Nanobody variants against a barstar domain-containing protein from Nocardiaceae

Target sequence: MAPTPTFPRGLSLLVADARRTAGIEEDLRALRPVRHVRGRRMPTVAALFDEFAAALQFPYYFGRNKDAFDECLGELADTVGADAVVLVLDADRLLNEQPTELPWFAQAVGATDASLVLQVRPGGADAVVDRFAAVGVHLPRIADPGA

Starting nanobody, numbered sequentially along the chain: QVQLQESGGGLVQAGGSLRLSCAASERIDNFRAMGWFRQGPGKEREFAAAITRYFGLTYYADSVKGRFTISRDNDKNTVYLQMNSLKPDDTAVYYCAAEGPNSSTSFRQADGAAYWGQGTQVTVSS

Co-folded model of the target and the binder:
């Protein structure tokens, strides 16, 4: 019997194609708040601020800097929900134009109670695992419930 | 007219186990989520466990996490609740519930369920 997947706090890895990812997002929405951000829209920190601000509806006065981001992300439980899941689609594209910023992103997420799920299509997992391992971050892999 | 029929309730001593079943009158993958709520004496009905349509994601109330396991059998149109390490505080009427495909409310809230069973009594003695 395959184990039921869990979505732990902090960063985790989901390997799934587009169709399975859509189904997983629908299942999650039945039980808990879900938002997604698109890795292809976040090659830089500036673009990441814009994508997160739109998807998570940061306040109009969001200052588009790391301290403001940390503050807004720290309020996620109050603004979106205590057990919210943020799904980072196509995470192999995340910060690929500013790879030296990955440690900052990992630390910012680790300071929040939210679950951030890094999704990659099949074949992209090793690259994402290697990127995060290079900055000292282990990514627990979420079991694919439909495999 | 969807019908949900619970079974498996009864009297059990603390530390014991029971398995509840909920048979649906139609395919259970028609419901976005199915699960169990319970209502103890003098308490409001509370969420216990849920399982979802596509991949069987599960969610548990903190009070039962680690002791209860929800599962499903699509071929039998049945959802199960395995209850282990039962405590007197688990005494309640257990209701099977199912969410419709278009609900906008989280299933974990009682008003998120479209369909309810009649309930089955579970009594855990000291």
């Amino acid at each position: 019997m395959a184990p039921t997947p869990t979505f732990p706090r902090g960063l985790s890895l989901l390997v799934a194609d587009a169709r399975r990812t859509a189904g997983i997002e629908e299942d999650l929405r039945a039980l808990r708040p879900v938002r997604h951000v698109r890795g292809r829209r976040m090659p830089t920190v500036a673009a990441l601020f814009d994508e997160f601000a739109a998807a998570l509806q940061f306040p109009y006065y969001f200052g588009r800097n790391k301290d403001a981001f940390d503050e807004c992300l720290g309020e996620l439980a109050d603004t979106v929900g205590a057990d919210a899941v943020v799904l980072v689609l196509d995470a192999d594209r995340l910060l690929n134009e500013q790879p030296t910023e990955l440690p900052w992103f990992a630390q910012a997420v680790g300071a929040t109670d939210a679950s951030l799920v890094l999704q990659v299509r099949p074949g992209g997992a090793d690259a994402v695992v290697d990127r995060f391992a290079a900055v000292g971050v282990h990514l627990p892999r979420i079991a694919d419930p439909g495999a | 007219q969807v019908q949900l029929q619970e079974s498996g309730g009864g009297l059990v001593q603390a530390g014991g186990s029971l398995r509840l079943s909920c048979a649906a009158s139609e395919r259970i993958d028609n419901f976005r989520a199915m699960g169990w709520f319970r209502q103890g004496p003098g308490k409001e009905r509370e969420f216990a466990a849920a399982i979802t349509r596509y991949f069987g994601l599960t969610y548990y109330a903190d009070s039962v996490k680690g002791r209860f396991t929800i599962s499903r059998d699509n071929d039998k149109n049945t959802v199960y609740l395995q209850m282990n390490s039962l405590k007197p505080d688990d005494t309640a009427v257990y209701y099977c519930a199912a969410e419709g495909p278009n609900s906008s409310t989280s299933f974990r809230q009682a008003d998120g369920a479209a369909y309810w069973g009649q309930g089955t009594q579970v009594t855990v003695s000291s």

All structures here are computed, and every binding outcome is a prediction drawn from them rather than a measurement.

Variant 1. R108H replaces a CDR3 arginine that forms a salt bridge with target D83 and hydrogen-bonds to the backbone of target L31. Against the starting design, the first reference, the predicted effect on binding is unfavorable. No reliable bound structure emerges. Histidine is shorter and mostly uncharged, so it probably cannot keep both links.

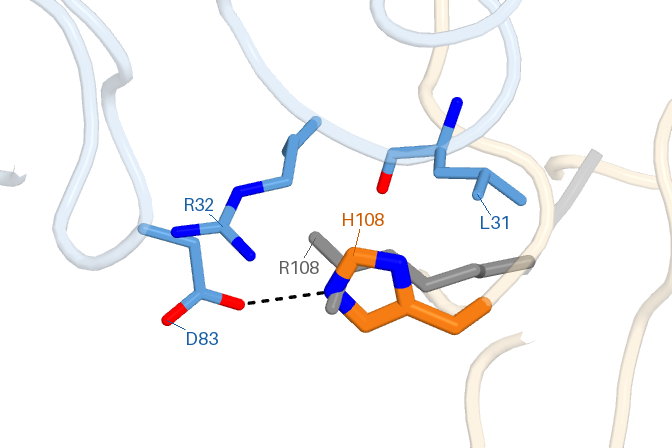
R108H beside target L31, R32 and D83, with the old side chain gray, the new one orange and the target blue. These views use one predicted model apiece and draw its polar contacts as dashes; the text follows the consensus of the predictions, so the two can differ.

Variant 2. T52L changes a CDR2 threonine that hydrogen-bonds to target D27 and rests against D27 and L31. The model suggests that affinity ends up far lower than before. The nanobody cannot be placed with confidence, perhaps because leucine needs more room than this spot against the target helix allows.

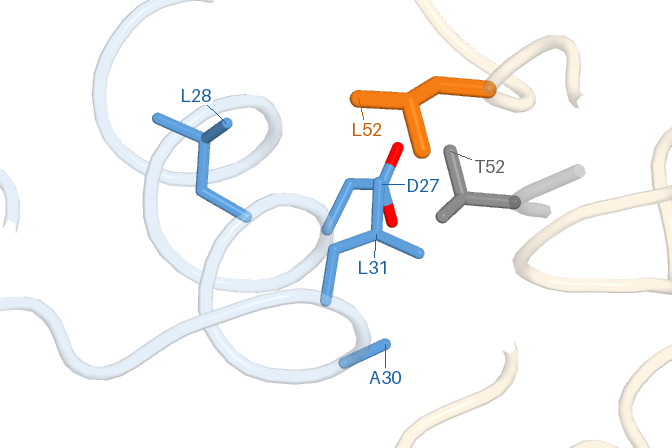
T52L with target D27, L28, A30 and L31.

Variant 3. T52Y changes the same threonine, while Y59E removes a CDR2 tyrosine that leans on target L31 and hydrogen-bonds to D83. Predicted affinity sinks far below the reference. The binding mode is uncertain. A ring at 52 may crowd the helix and a glutamate may repel target D83, but the two effects cannot be separated.

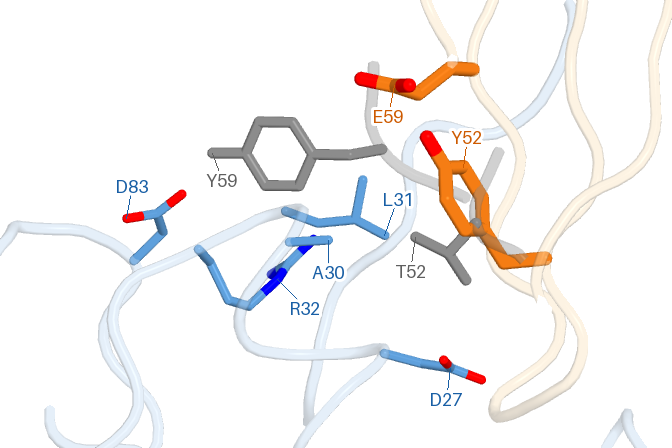
T52Y and Y59E with target D27, A30, L31, R32 and D83.

Variant 4. R32S shortens a CDR1 arginine lying against target A30, and L57S shortens a CDR2 leucine nestled among target P5, F7, D27, L28 and P145. The modelled interface is much less stable. No dependable complex is obtained. Serine would plausibly leave the largely nonpolar patch around 57 unfilled, though either change could be responsible.

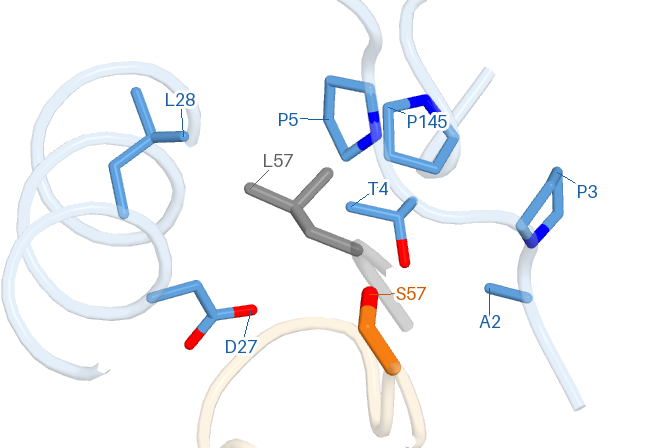
L57S with target A2, P3, T4, P5, D27, L28 and P145.

Variant 5. Y54N replaces a CDR2 tyrosine that lies over target E26 and D27 and bonds to D27 through its backbone. Set against the reference, its predicted binding is superior, and it becomes the new reference. N54 keeps the backbone bond, touches target G23 and D27, and adds hydrogen bonds to E26, D27 and the G23 backbone. A compact amide seems to suit this acidic stretch better than a ring.

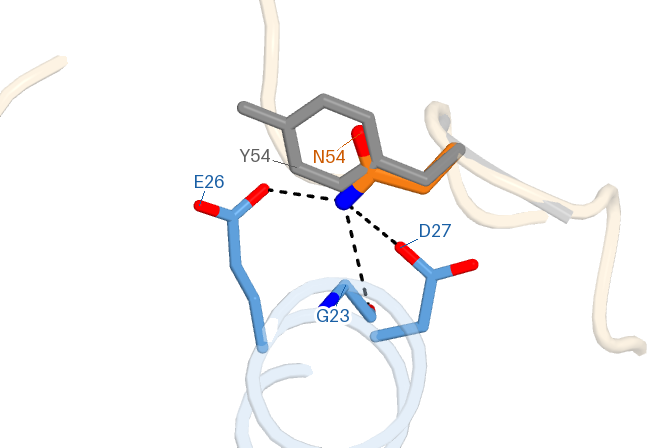
Y54N with target G23, E26 and D27.

Variant 6. R53L removes a CDR2 salt bridge to target E26. Y59F takes the hydroxyl from a tyrosine that bonds to target D83 and touches target L31 and R32. The computed effect on binding is unfavorable. L53 finds no lasting partner, F59 stays against its neighbors without the hydrogen bond, and N54 loses its hold on target G23. Giving up polar links to two acidic residues probably explains the decline.

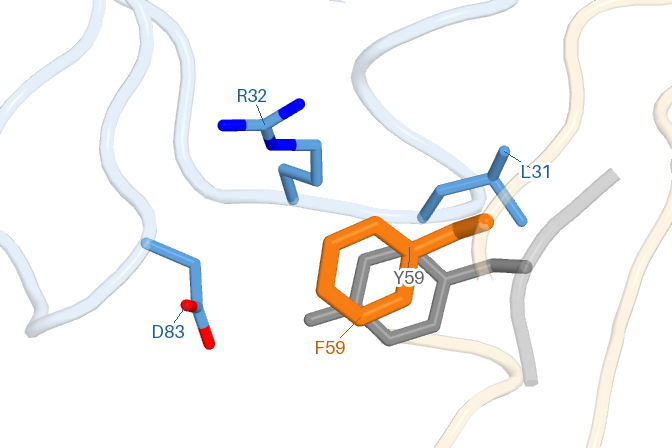
Y59F with target L31, R32 and D83.

Variant 7. F55Y adds a hydroxyl to a CDR2 ring that sits against target R20, G23, I24 and P145, with a backbone bond to D27. S106L replaces a CDR3 serine that hydrogen-bonds to the target L31 backbone. The prediction for the pair is favorable, and both enter the reference. Y55 keeps the same contacts, while L106 covers target L31, R32 and P33, and binder R108 loses some contact with L31. The added nonpolar coverage may account for the gain, although neither change is tested alone.

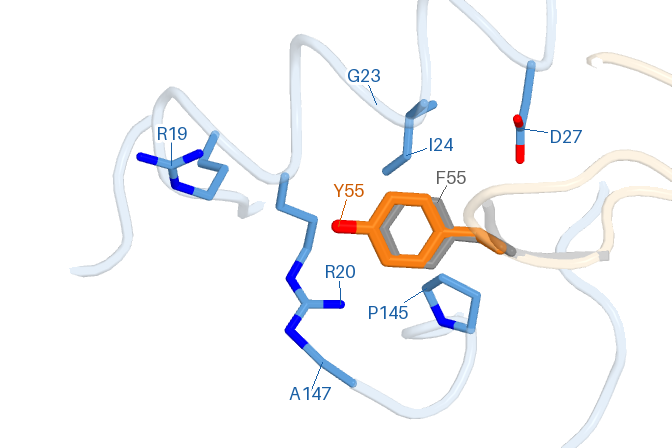
F55Y with target R19, R20, G23, I24, D27, P145 and A147.

Variant 8. N54R replaces the asparagine bonded to target G23, E26 and D27, and L106W enlarges the leucine over target L31, R32 and P33. The model puts affinity lower than before. R54 touches G23 and keeps its backbone bond to D27, but loses the other hydrogen bonds and forms no salt bridge. W106 no longer contacts L31. Both larger side chains appear to fit less closely.

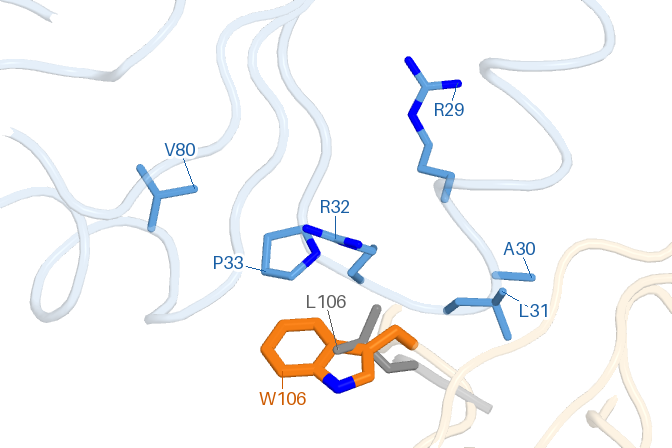
L106W with target R29, A30, L31, R32, P33 and V80.

Variant 9. T52I returns to the threonine beside target D27 and L31. Expected affinity falls far below the reference. No trustworthy binding geometry results. Isoleucine keeps threonine's branching but is larger and lacks the hydroxyl, so, as with leucine and tyrosine, either crowding or the missing bond could be at fault.

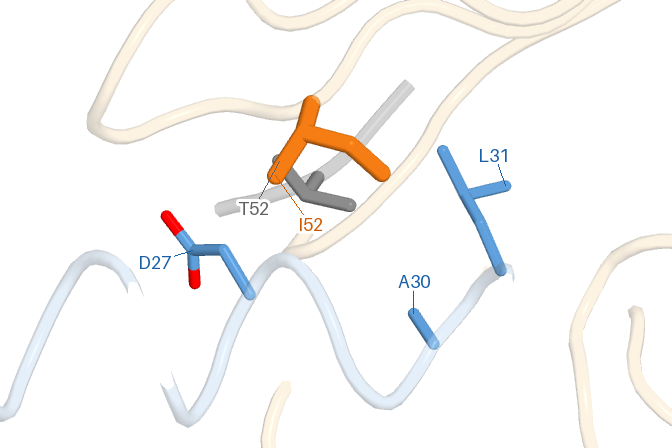
T52I with target D27, A30 and L31.

Variant 10. T52A trims that threonine, and E99Q neutralizes a CDR3 glutamate that only grazes target A30. The interface is predicted to be more stable, and both changes join the reference. A52 still touches target D27 and L31, and Q99 remains peripheral. Binder G56 gains a backbone bond to D27, and binder R32 bonds to the target R29 backbone. The hydroxyl at 52 thus looks dispensable, pointing to size as the earlier problem. A closer approach may explain the gain, but removing the charge at 99 could also contribute.

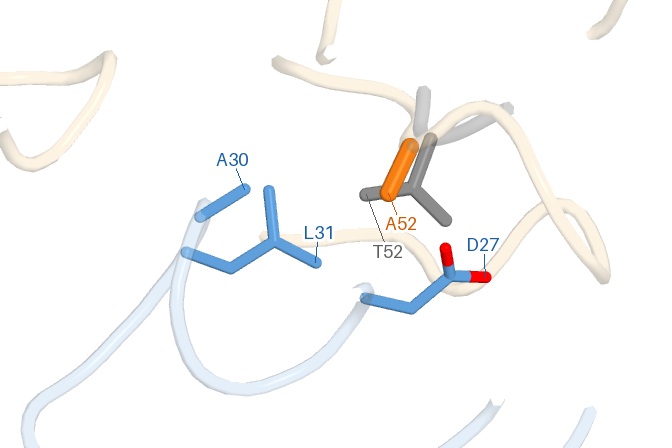
T52A with target D27, A30 and L31.

Variant 11. L106F changes the leucine covering target L31, R32 and P33, and R108Y changes the arginine linked to target D83 and the L31 backbone. Compared with the reference, modelled binding is far inferior. F106 trades L31 for target R29, while Y108 merely rests on L31. Losing both polar links at 108 is a likely cost, consistent with R108H, though the ring at 106 may add to it.

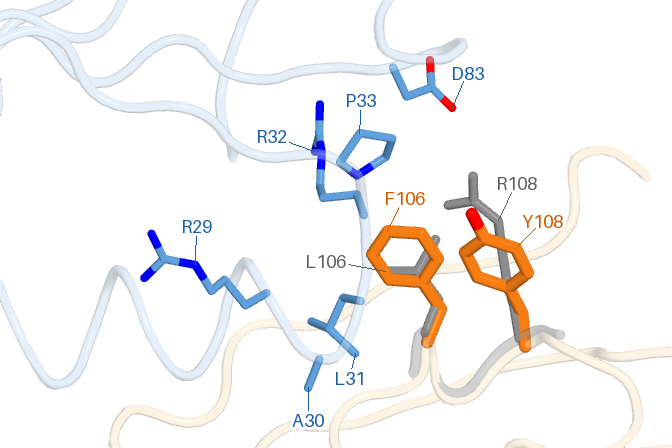
L106F and R108Y with target R29, A30, L31, R32, P33 and D83.

Variant 12. Y55E replaces the ring that now spans target R20, G23, I24, P145 and G146. T58W enlarges a CDR2 threonine in marginal contact with target L31. The predicted effect is unfavorable. E55 loses P145 and G146 and makes no salt bridge with R20. W58 reaches target P3 through T6, but binder L57 exchanges P5 for I24, and N54 loses its bonds to G23 and E26. The new peripheral contacts apparently do not offset the disturbed center.

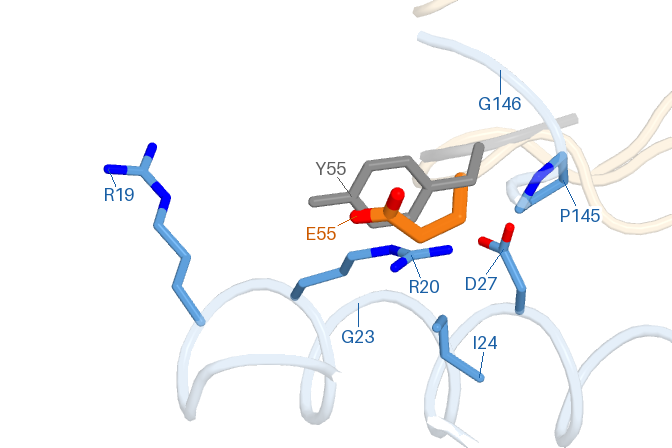
Y55E with target R19, R20, G23, I24, D27, P145 and G146.

Variant 13. A50M lengthens a CDR2 alanine that just brushes target L31. The computed effect on binding is strongly unfavorable. M50 contacts target A30 and L31, but binder A52 loses L31. The methionine may act as a wedge, holding its neighbors away from the helix.

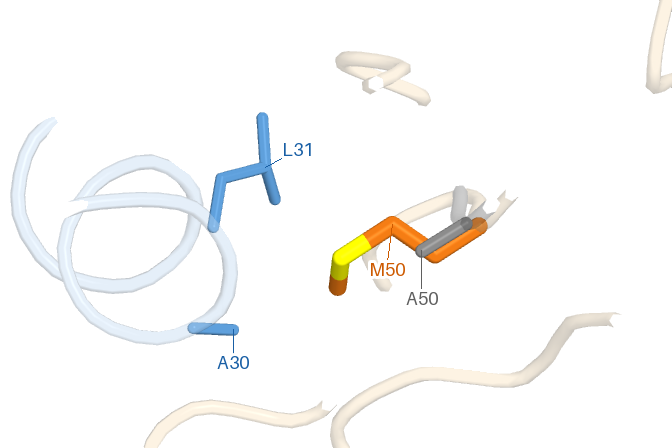
A50M with target A30 and L31.

Variant 14. Binder R32Y replaces the arginine that touches target A30 and bonds to the R29 backbone. G56L adds a side chain to the CDR2 glycine whose backbone bonds to target D27. The model suggests much lower affinity than before. It settles on no convincing complex, so the cause is unclear. Tyrosine may lose the R29 bond, and leucine may distort the CDR2 turn.

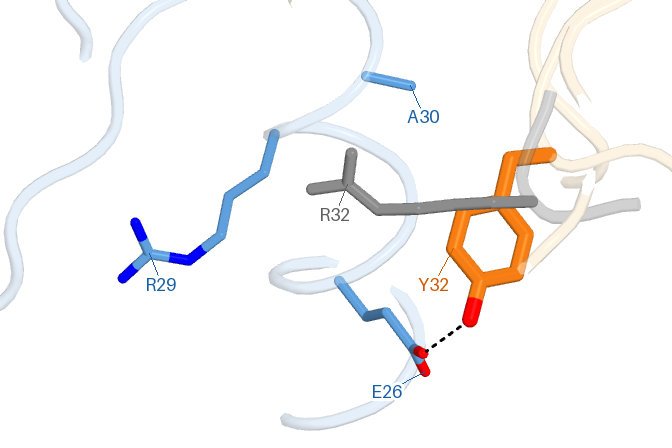
Binder R32Y with target E26, R29 and A30.

Variant 15. L57N and L106Q make two leucines polar, the first among target P5, F7, D27, L28 and P145, the second over target L31, R32 and P33. Predicted affinity drops far below the reference. N57 gains a hydrogen bond to D27 but loses P5, F7 and L28. Q106 retains only target R32, and binder R32 loses its bond to R29. The new bond seems a poor exchange for so much nonpolar contact.

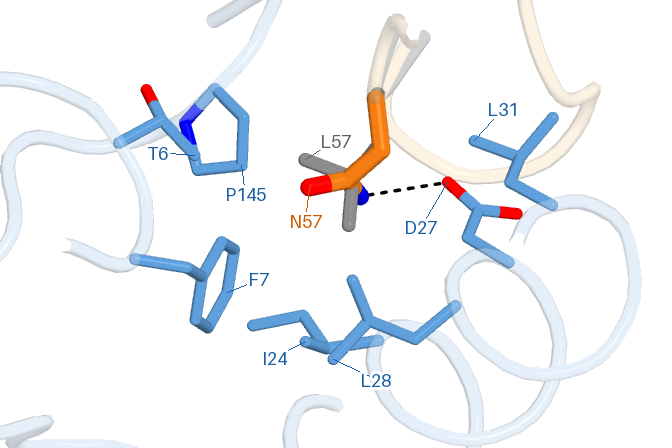
L57N with target T6, F7, I24, D27, L28, L31 and P145.

The best design is variant 10, which carries T52A, Y54N, F55Y, E99Q and S106L. Its interface is modelled with confidence, and it is predicted to bind far better than the start.

Final sequence: QVQLQESGGGLVQAGGSLRLSCAASERIDNFRAMGWFRQGPGKEREFAAAIARNYGLTYYADSVKGRFTISRDNDKNTVYLQMNSLKPDDTAVYYCAAQGPNSSTLFRQADGAAYWGQGTQVTVSS

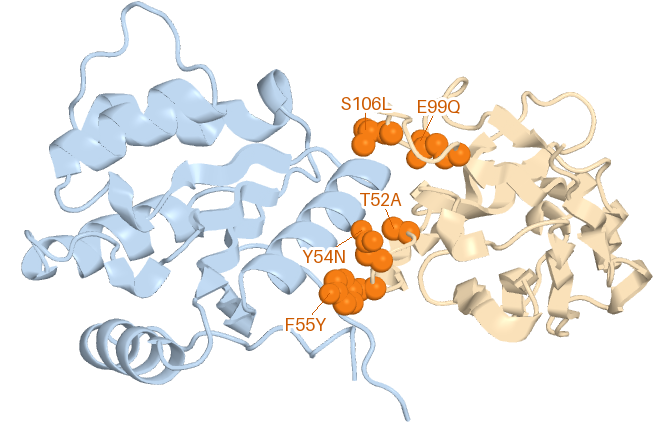
The final complex, with the target pale blue, the binder pale orange and side chains that differ from the start as orange spheres.

For this target, the predictions favor a CDR2 fitted closely to the helix running from G23 to L31. That means small residues at binder positions 50 and 52, asparagine at 54 and glycine at 56, with the backbone of 54 to 56 bonding to target D27. Nonpolar contact comes from an aromatic ring at 55 and leucines at 57 and 106. Binder R53 pairs with target E26, Y59 and R108 engage target D83, and binder R32 and the F107 backbone hold target R29 and A30.

The predictions disfavor bulk at 50 or 52 and histidine at 108. With less certainty, since these changes come in pairs, they also disfavor polar replacements for the two leucines, rings at 106, glutamate at 55, and losing the polar groups at 53, 54 and 59.